Substitutions in a minibinder against a SET domain methyltransferase

The target was a SET domain-containing protein-lysine N-methyltransferase from a Leptospiraceae bacterium.

Target sequence: MKFDSEFLSKVQSESYVSPSVERRDTPGKGVGLFAVKSIKKNEIVSISGGIVLPTHTWETIKEGFGDYAYSIHDDFLIVPINPGDPSDDWRMNHCCEPNCGVKGQIIFVALRDIEIGEELTFDYAMTESDPGYGMTLYCDKPTCRKRFSGDDWKNESIQKKYEGYFSSYIQEKINSIK

Starting binder sequence: MVEELKKELEELKKRFEEHPEEKLEKGELSLAPEGPFEKVRIVAEEGVDKEKVLKIYIKGIESVLKQ

Predicted starting complex, target first:
């Protein structure tokens, strides 16, 4: 992939981030998003802005973007324009018992009512489906599955738990194997 | 709030169907011309099939509208 600095300087990728959330740096745990107001189920938490890139370029660019990429299709990723200072929506962490889900590809909503002080999280299974993608999970829930795999969307329990909150391209995959 | 989201997505879908190439020709896709979402930008890097990206996004909007 080629980064055209003139093109990038003309485009400002700004996400929408609800005023009901804020970024917090928790010592020993890192950065996350937290509710500062009650959030109702299906209320929009964030809408991602960024650059759409071909998935096949990931191995070339991943050192430059760190953890700031997610899939919107088998063929495409979205990344922030400025990975050194991304908008706050890029700071949402994974949890195996999340309180946010996905509508479309880039719209993150509450999947249940969220109380003030809760951390906002989603499950990587909602956006990622590459069988070669995996990582160790450290969410502090008793039900943490300890390992994320790009095959997790195939699990019926996960499918039922997140019904209506998968990225559209993953929901299409789920529909095709039923 | 769900009905308000659906109304905005329906208007956005109409804008994409009426003028899809105009938005991508500028290297950006704005979700709404006014309101809280006007600053959201999705850009397709040069060399990416922009028509395919737009079709994927429209299909995602359609799936939300059917719920």
């Amino acid at each position: 992939m080629k980064f055209d600095s003139e093109f990038l300087s003309k485009v400002q990728s700004e996400s929408y981030v609800s005023p009901s959330v804020e970024r917090r740096d928790t010592p020993g745990k890192g950065v996350g998003l937290f509710a500062v107001k009650s959030i109702k189920k299906n209320e929009i938490v964030s809408i991602s802005g960024g650059i759409v890139l071909p998935t096949h370029t990931w191995e070339t660019i991943k050192e430059g973007f760190g953890d700031y990429a997610y899939s919107i299709h088998d063929d495409f990723l979205i990344v922030p324009i400025n990975p050194g200072d991304p908008s706050d929506d890029w700071r949402m962490n994974h949890c195996c018992e999340p309180n946010c889900g996905v509508k479309g590809q880039i719209i993150f909503v509450a999947l249940r009512d969220i109380e003030i002080g809760e951390e906002l999280t989603f499950d990587y299974a909602m956006t990622e489906s590459d069988p070669g993608y995996g990582m160790t999970l450290y969410c502090d829930k008793p039900t943490c599955r300890k390992r994320f795999s790009g095959d997790d969307w195939k699990n019926e329990s996960i499918q039922k738990k997140y019904e209506g909150y998968f990225s559209s391209y993953i929901q299409e995959k789920i529909n095709s194997i039923k | 709030m769900v009905e308000e989201l659906k109304k905005e997505l329906e208007e956005l879908k109409k804008r994409f169907e009426e003028h899809p190439e105009e938005k991508l020709e500028k290297g950006e896709l704005s979700l709404a011309p006014e309101g809280p979402f006007e600053k959201v930008r999705i850009v397709a890097e040069e060399g990416v099939d922009k028509e395919k990206v737009l079709k994927i996004y429209i299909k995602g909007i359609e799936s939300v509208l059917k719920q």

All structures and effects described here were predicted by computation, and none was measured in an experiment.

The first mutant, D49W, had lower predicted affinity than the starting design. The binder's Asp49 lay in a loop and only grazed the target's Phe76. The tryptophan mutant could not be placed reliably on the target, and a large ring may simply fit poorly at this edge of the interface.

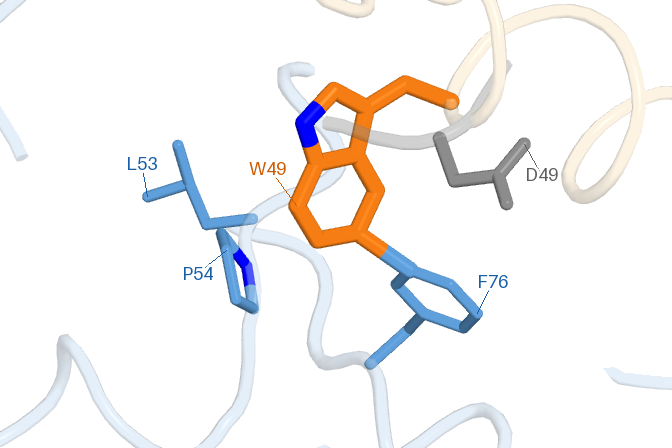
D49W near the target's Leu53, Pro54 and Phe76, with the old side chain in gray, the new one in orange and target residues in blue. Only one of the repeated predictions is pictured each time, with dashes for its possible hydrogen bonds; some don't hold up in repeat predictions, and the text doesn't count them.

With D49N, predicted affinity was essentially unchanged, and the starting design remained the running best. Asn49 made no lasting contact with the target, although a few contacts shifted elsewhere. Asparagine is about the size of aspartate but neutral, so the negative charge appeared dispensable.

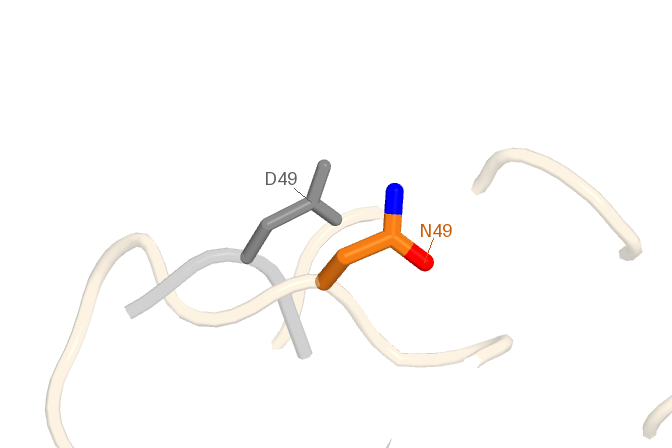
D49N, with no target residue close enough to be drawn.

M1N+K39R came out behind in the prediction. The binder's Met1 and Lys39, both in loops, had brushed the target's Ile44 and Glu14, respectively. The mutant had no dependable binding mode, and such faint contacts did not reveal which substitution was responsible.

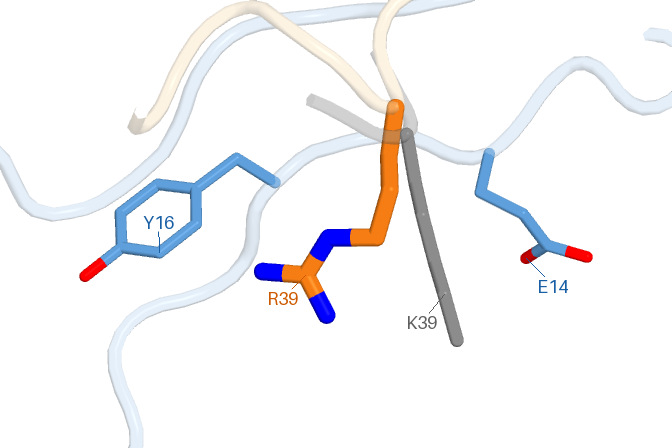
K39R with the target's Glu14 and Tyr16.

For V40R, predicted binding was weaker. The binder's loop residue Val40 had nestled against the target's Ser15, Tyr16 and Ile47. The mutant's position on the target was uncertain, but a long, charged arginine is a plausible misfit where a compact hydrocarbon had rested on an aromatic ring and an aliphatic side chain.

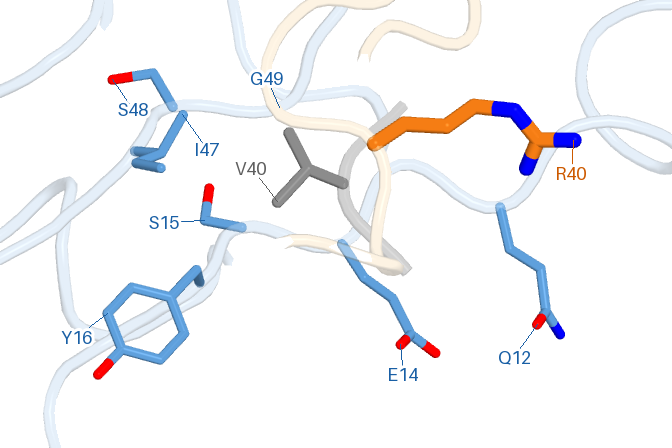
V40R laid onto the earlier design's pose, among target residues including Ser15, Tyr16 and Ile47.

P36W was predicted to diminish binding. The binder's Pro36 had only skimmed the target's Tyr16, and no reliable complex emerged with tryptophan. Proline restricts the backbone, so its replacement may have disturbed the loop that holds the binder's Phe37 against the target's Tyr16 and Ile47.

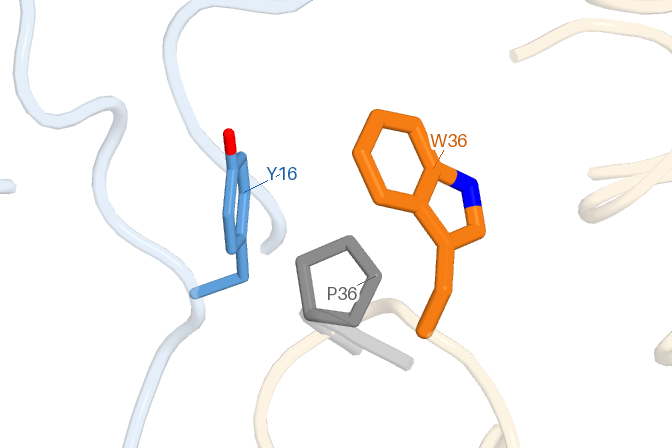
P36W beside the target's Tyr16.

G47D+V53Y came out ahead in the prediction and became the running best. In the binder's third helix, Val53 had lain against the target's Val52 and Phe76; the larger Tyr53 kept both partners and also reached Ile72. The binder's loop residue Gly47 had made no lasting contact, whereas Asp47 lightly touched the target's Met1 and Pro54. Elsewhere, the binder's Arg41 gained a hydrogen bond with the target's Ser13, while its Lys59 lost a salt bridge to the target's Glu172. Wider hydrophobic packing was one possible explanation, but neither substitution could be credited separately.

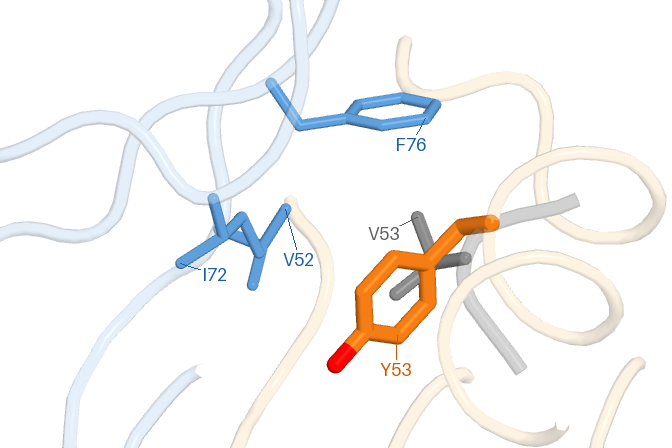
V53Y with the target's Val52, Ile72 and Phe76.

Predicted affinity decreased with V40N+E45V, and the mutant could not be positioned with confidence. Asparagine put a polar amide where the binder's Val40 had met a largely nonpolar patch. The binder's loop residue Glu45 had rested on the target's Phe3 and Leu53 and formed a backbone hydrogen bond with its Val52. Valine could in principle keep that bond, but is shorter and branches close to the backbone. Either substitution might have been harmful.

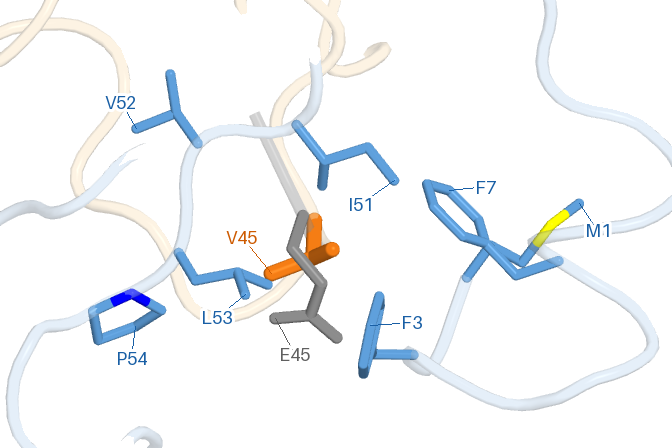
E45V among target residues including Phe3, Val52 and Leu53.

F37I+V43S had much lower predicted affinity and no trustworthy binding mode. The binder's Phe37 had covered the target's Tyr16, Ile44 and Ile47. Val43, in the binder's second strand, had touched the target's Val11 and formed backbone hydrogen bonds with its Gly50 and Val52. Isoleucine offers no flat aromatic face, and serine is less hydrophobic and less inclined to form a strand than valine, so both packing and strand pairing may have suffered.

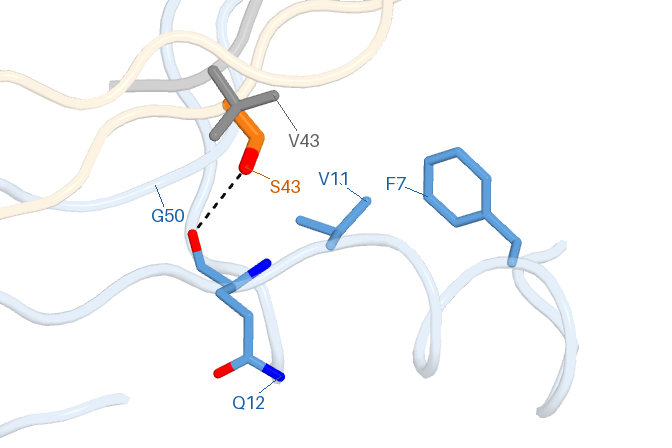
V43S with the target's Phe7, Val11, Gln12 and Gly50.

V40N alone gave weaker predicted binding, again without a reliable complex. This showed that the asparagine sufficed for a predicted loss, leaving the effect of E45V unresolved. Since arginine had also fared poorly here, the target surface around Tyr16 and Ile47 seemed to prefer a compact nonpolar partner.

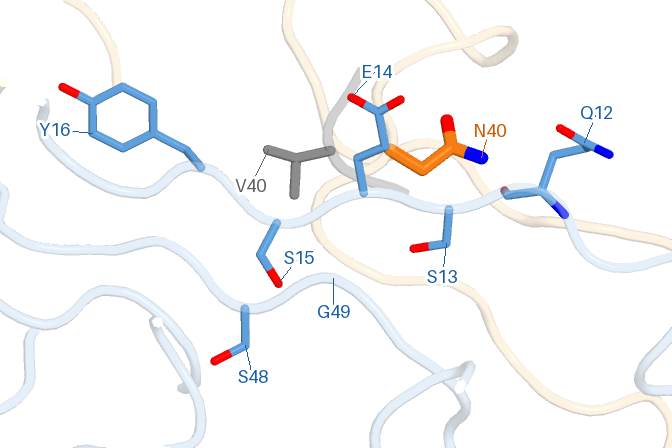
V40N laid onto the earlier design's pose, among target residues including Glu14, Ser15 and Tyr16.

F37K+Y57N fell far behind in the prediction, and its placement was uncertain. Lysine replaced the binder ring that had covered the target's Tyr16, Ile44 and Ile47, while Tyr57, in the binder's third helix, had only grazed the target's Gln105. Putting a charge on a hydrophobic patch could be costly, but asparagine is also a poor helix former, and the two effects could not be separated.

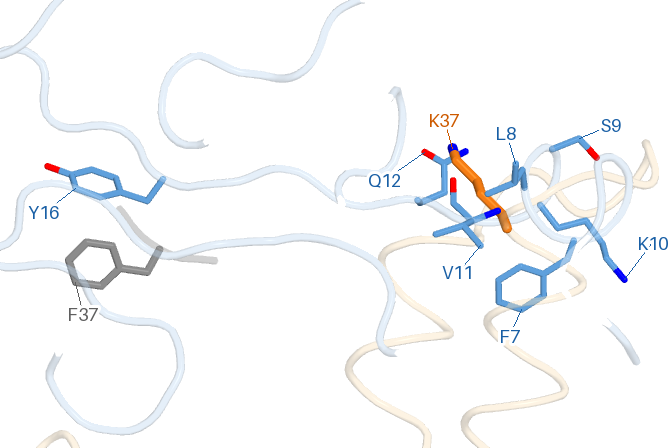
F37K laid onto the earlier design's pose, with target residues including Val11, Gln12 and Tyr16.

With K39V, predicted affinity was lower. In the running best, the binder's Lys39 lay against the target's Glu14 and shared a backbone hydrogen bond with it. Val39 lost that bond and merely brushed the target's Ser13, Glu14 and Ser15, while the neighboring binder residue Val40 lost contact with Ser15. The branched side chain may have shifted the loop, illustrating how a substitution can break a bond made by the backbone.

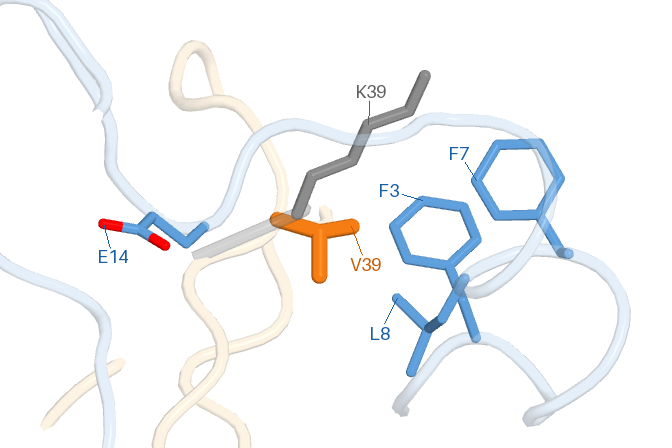
K39V with the target's Phe3, Phe7, Leu8 and Glu14.

Predicted binding was much weaker for Y53H. The binder's Tyr53 had sat against the target's Val52, Ile72 and Phe76, and the histidine mutant yielded no dependable complex. Histidine's ring is smaller and more polar, which probably suited this hydrophobic cluster poorly.

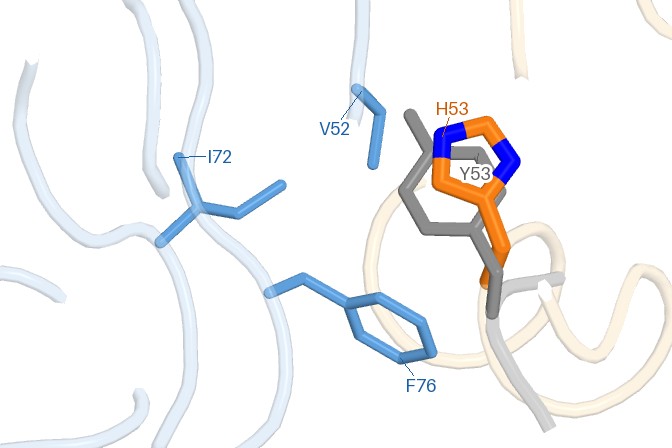
Y53H with the target's Val52, Ile72 and Phe76.

K23F was predicted to boost binding greatly, and the mutant became the running best. Neither lysine nor phenylalanine at this position in the binder's second helix made lasting contact with the target, and the only change elsewhere was that the binder's Phe37 lost contact with the target's Ile44. The contacts therefore did not explain the gain. Better packing within the binder was one conjecture.

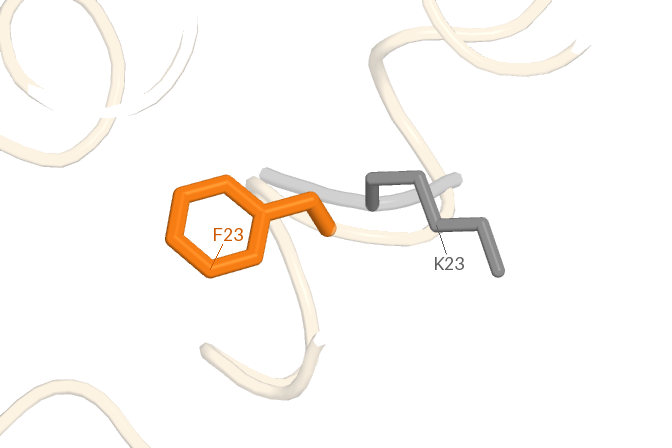
K23F, with no target residue close enough to be drawn.

Predicted affinity decreased sharply with D49E+G60K, which had no reliable binding mode. The binder's Asp49 had brushed the target's Phe76, and Gly60, in the binder's third helix, had just reached the target's Gly104 and Ser168. Glycine allows a helix to approach closely, so lysine may have crowded the target, although the longer glutamate could also have contributed.

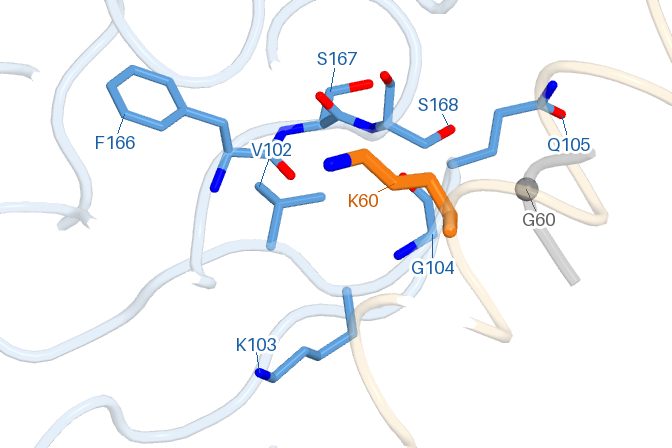
G60K laid onto the earlier design's pose, among target residues including Gly104, Gln105 and Ser168.

The reversion Y53V came out about level in the prediction, so the running best kept its tyrosine. There, the binder's Tyr53 touched the target's Val52, Ile72 and Phe76 and formed a hydrogen bond with its Gln105. Valine retained only Val52 and Phe76, but the binder's Tyr57 now reached Ile72 and its Ile56 reached Gln105, perhaps compensating. Taken with the histidine result, this suggested that hydrophobic character mattered more than a ring or the hydrogen bond. It also cast doubt on tyrosine as the source of the gain from G47D+V53Y.

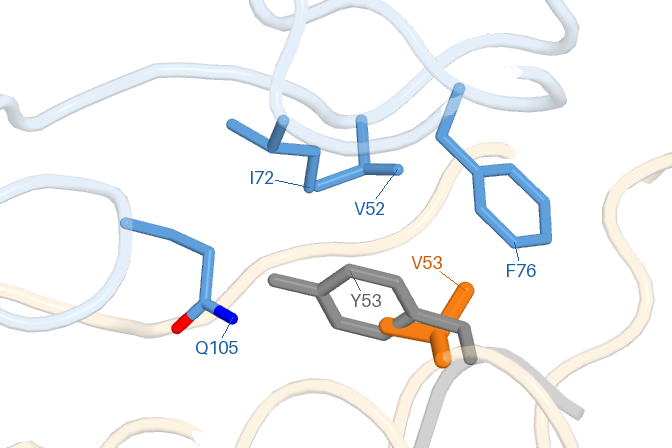
Y53V with the target's Val52, Ile72, Phe76 and Gln105.

L29I had higher predicted affinity and was carried forward as the running best. This position, in the binder's first strand, made no lasting target contact with either side chain, so the interface offered no explanation. Isoleucine generally favors strands more than leucine does and may have steadied the binder's fold.

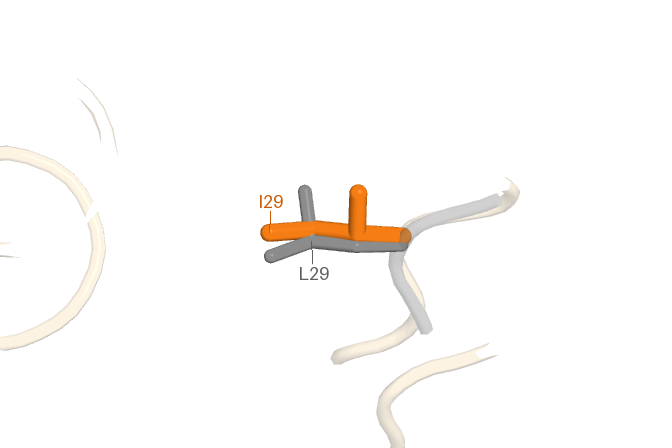
L29I, with no target residue close enough to be drawn.

For P36G, predicted binding was much weaker. Glycine lost the binder's faint contact with the target's Tyr16. Nearby, the backbone hydrogen bond to the target's Glu14 passed from the binder's Lys39 to its Arg41, and its Val40 traded the target's Ser15 for Ile47. The binder's Tyr53 also lost its hydrogen bond to the target's Gln105. Since both a bulky and a minimal replacement had fared poorly, proline probably served to hold the loop in shape.

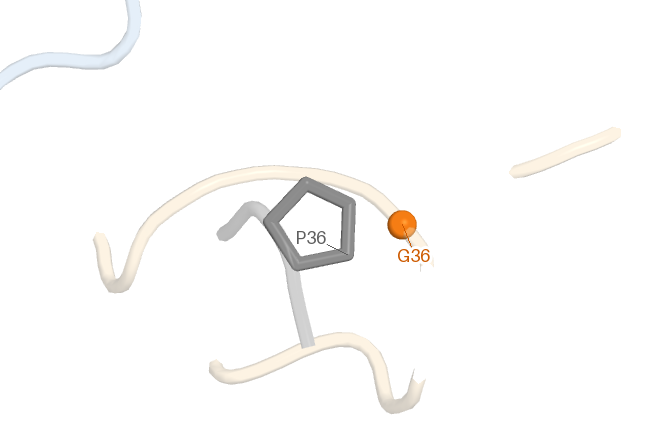
P36G, with no target residue close enough to be drawn.

The best design overall carried K23F+L29I+G47D+V53Y. Its predicted affinity was much higher than that of the starting design, and its interface was modelled with confidence.

Final binder sequence: MVEELKKELEELKKRFEEHPEEFLEKGEISLAPEGPFEKVRIVAEEDVDKEKYLKIYIKGIESVLKQ

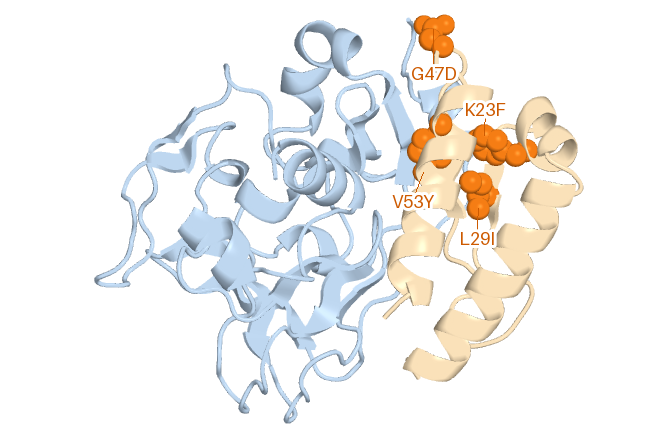
The final complex, with the target in pale blue, the binder in pale orange and side chains that differ from the start as orange spheres.

The predictions favored a binder that paired its backbone with the target's Gly50 and Val52, through binder residues Arg41, Val43 and Glu45, and covered a hydrophobic patch on either side. At the target's Tyr16 and Ile47, they favored a compact nonpolar residue at binder position 40 and a loop retaining Pro36, Lys39 and probably the aromatic Phe37. Around the target's Val52 and Phe76, they favored tyrosine or valine at binder position 53, flanked by the nonpolar Val48 and Ile56. The binder's Lys52 and Lys59 formed salt bridges with the target's Asp75 and Glu172, though their value was not tested. Away from the interface, Phe23 and Ile29 in the binder both raised predicted affinity.

On the binder, the predictions argued against polar or charged residues at position 40, histidine at 53, valine at 39, tryptophan at 49, and tryptophan or glycine at 36. They also suggested caution in replacing Phe37, Val43 or Gly60, although these had been changed only alongside other substitutions.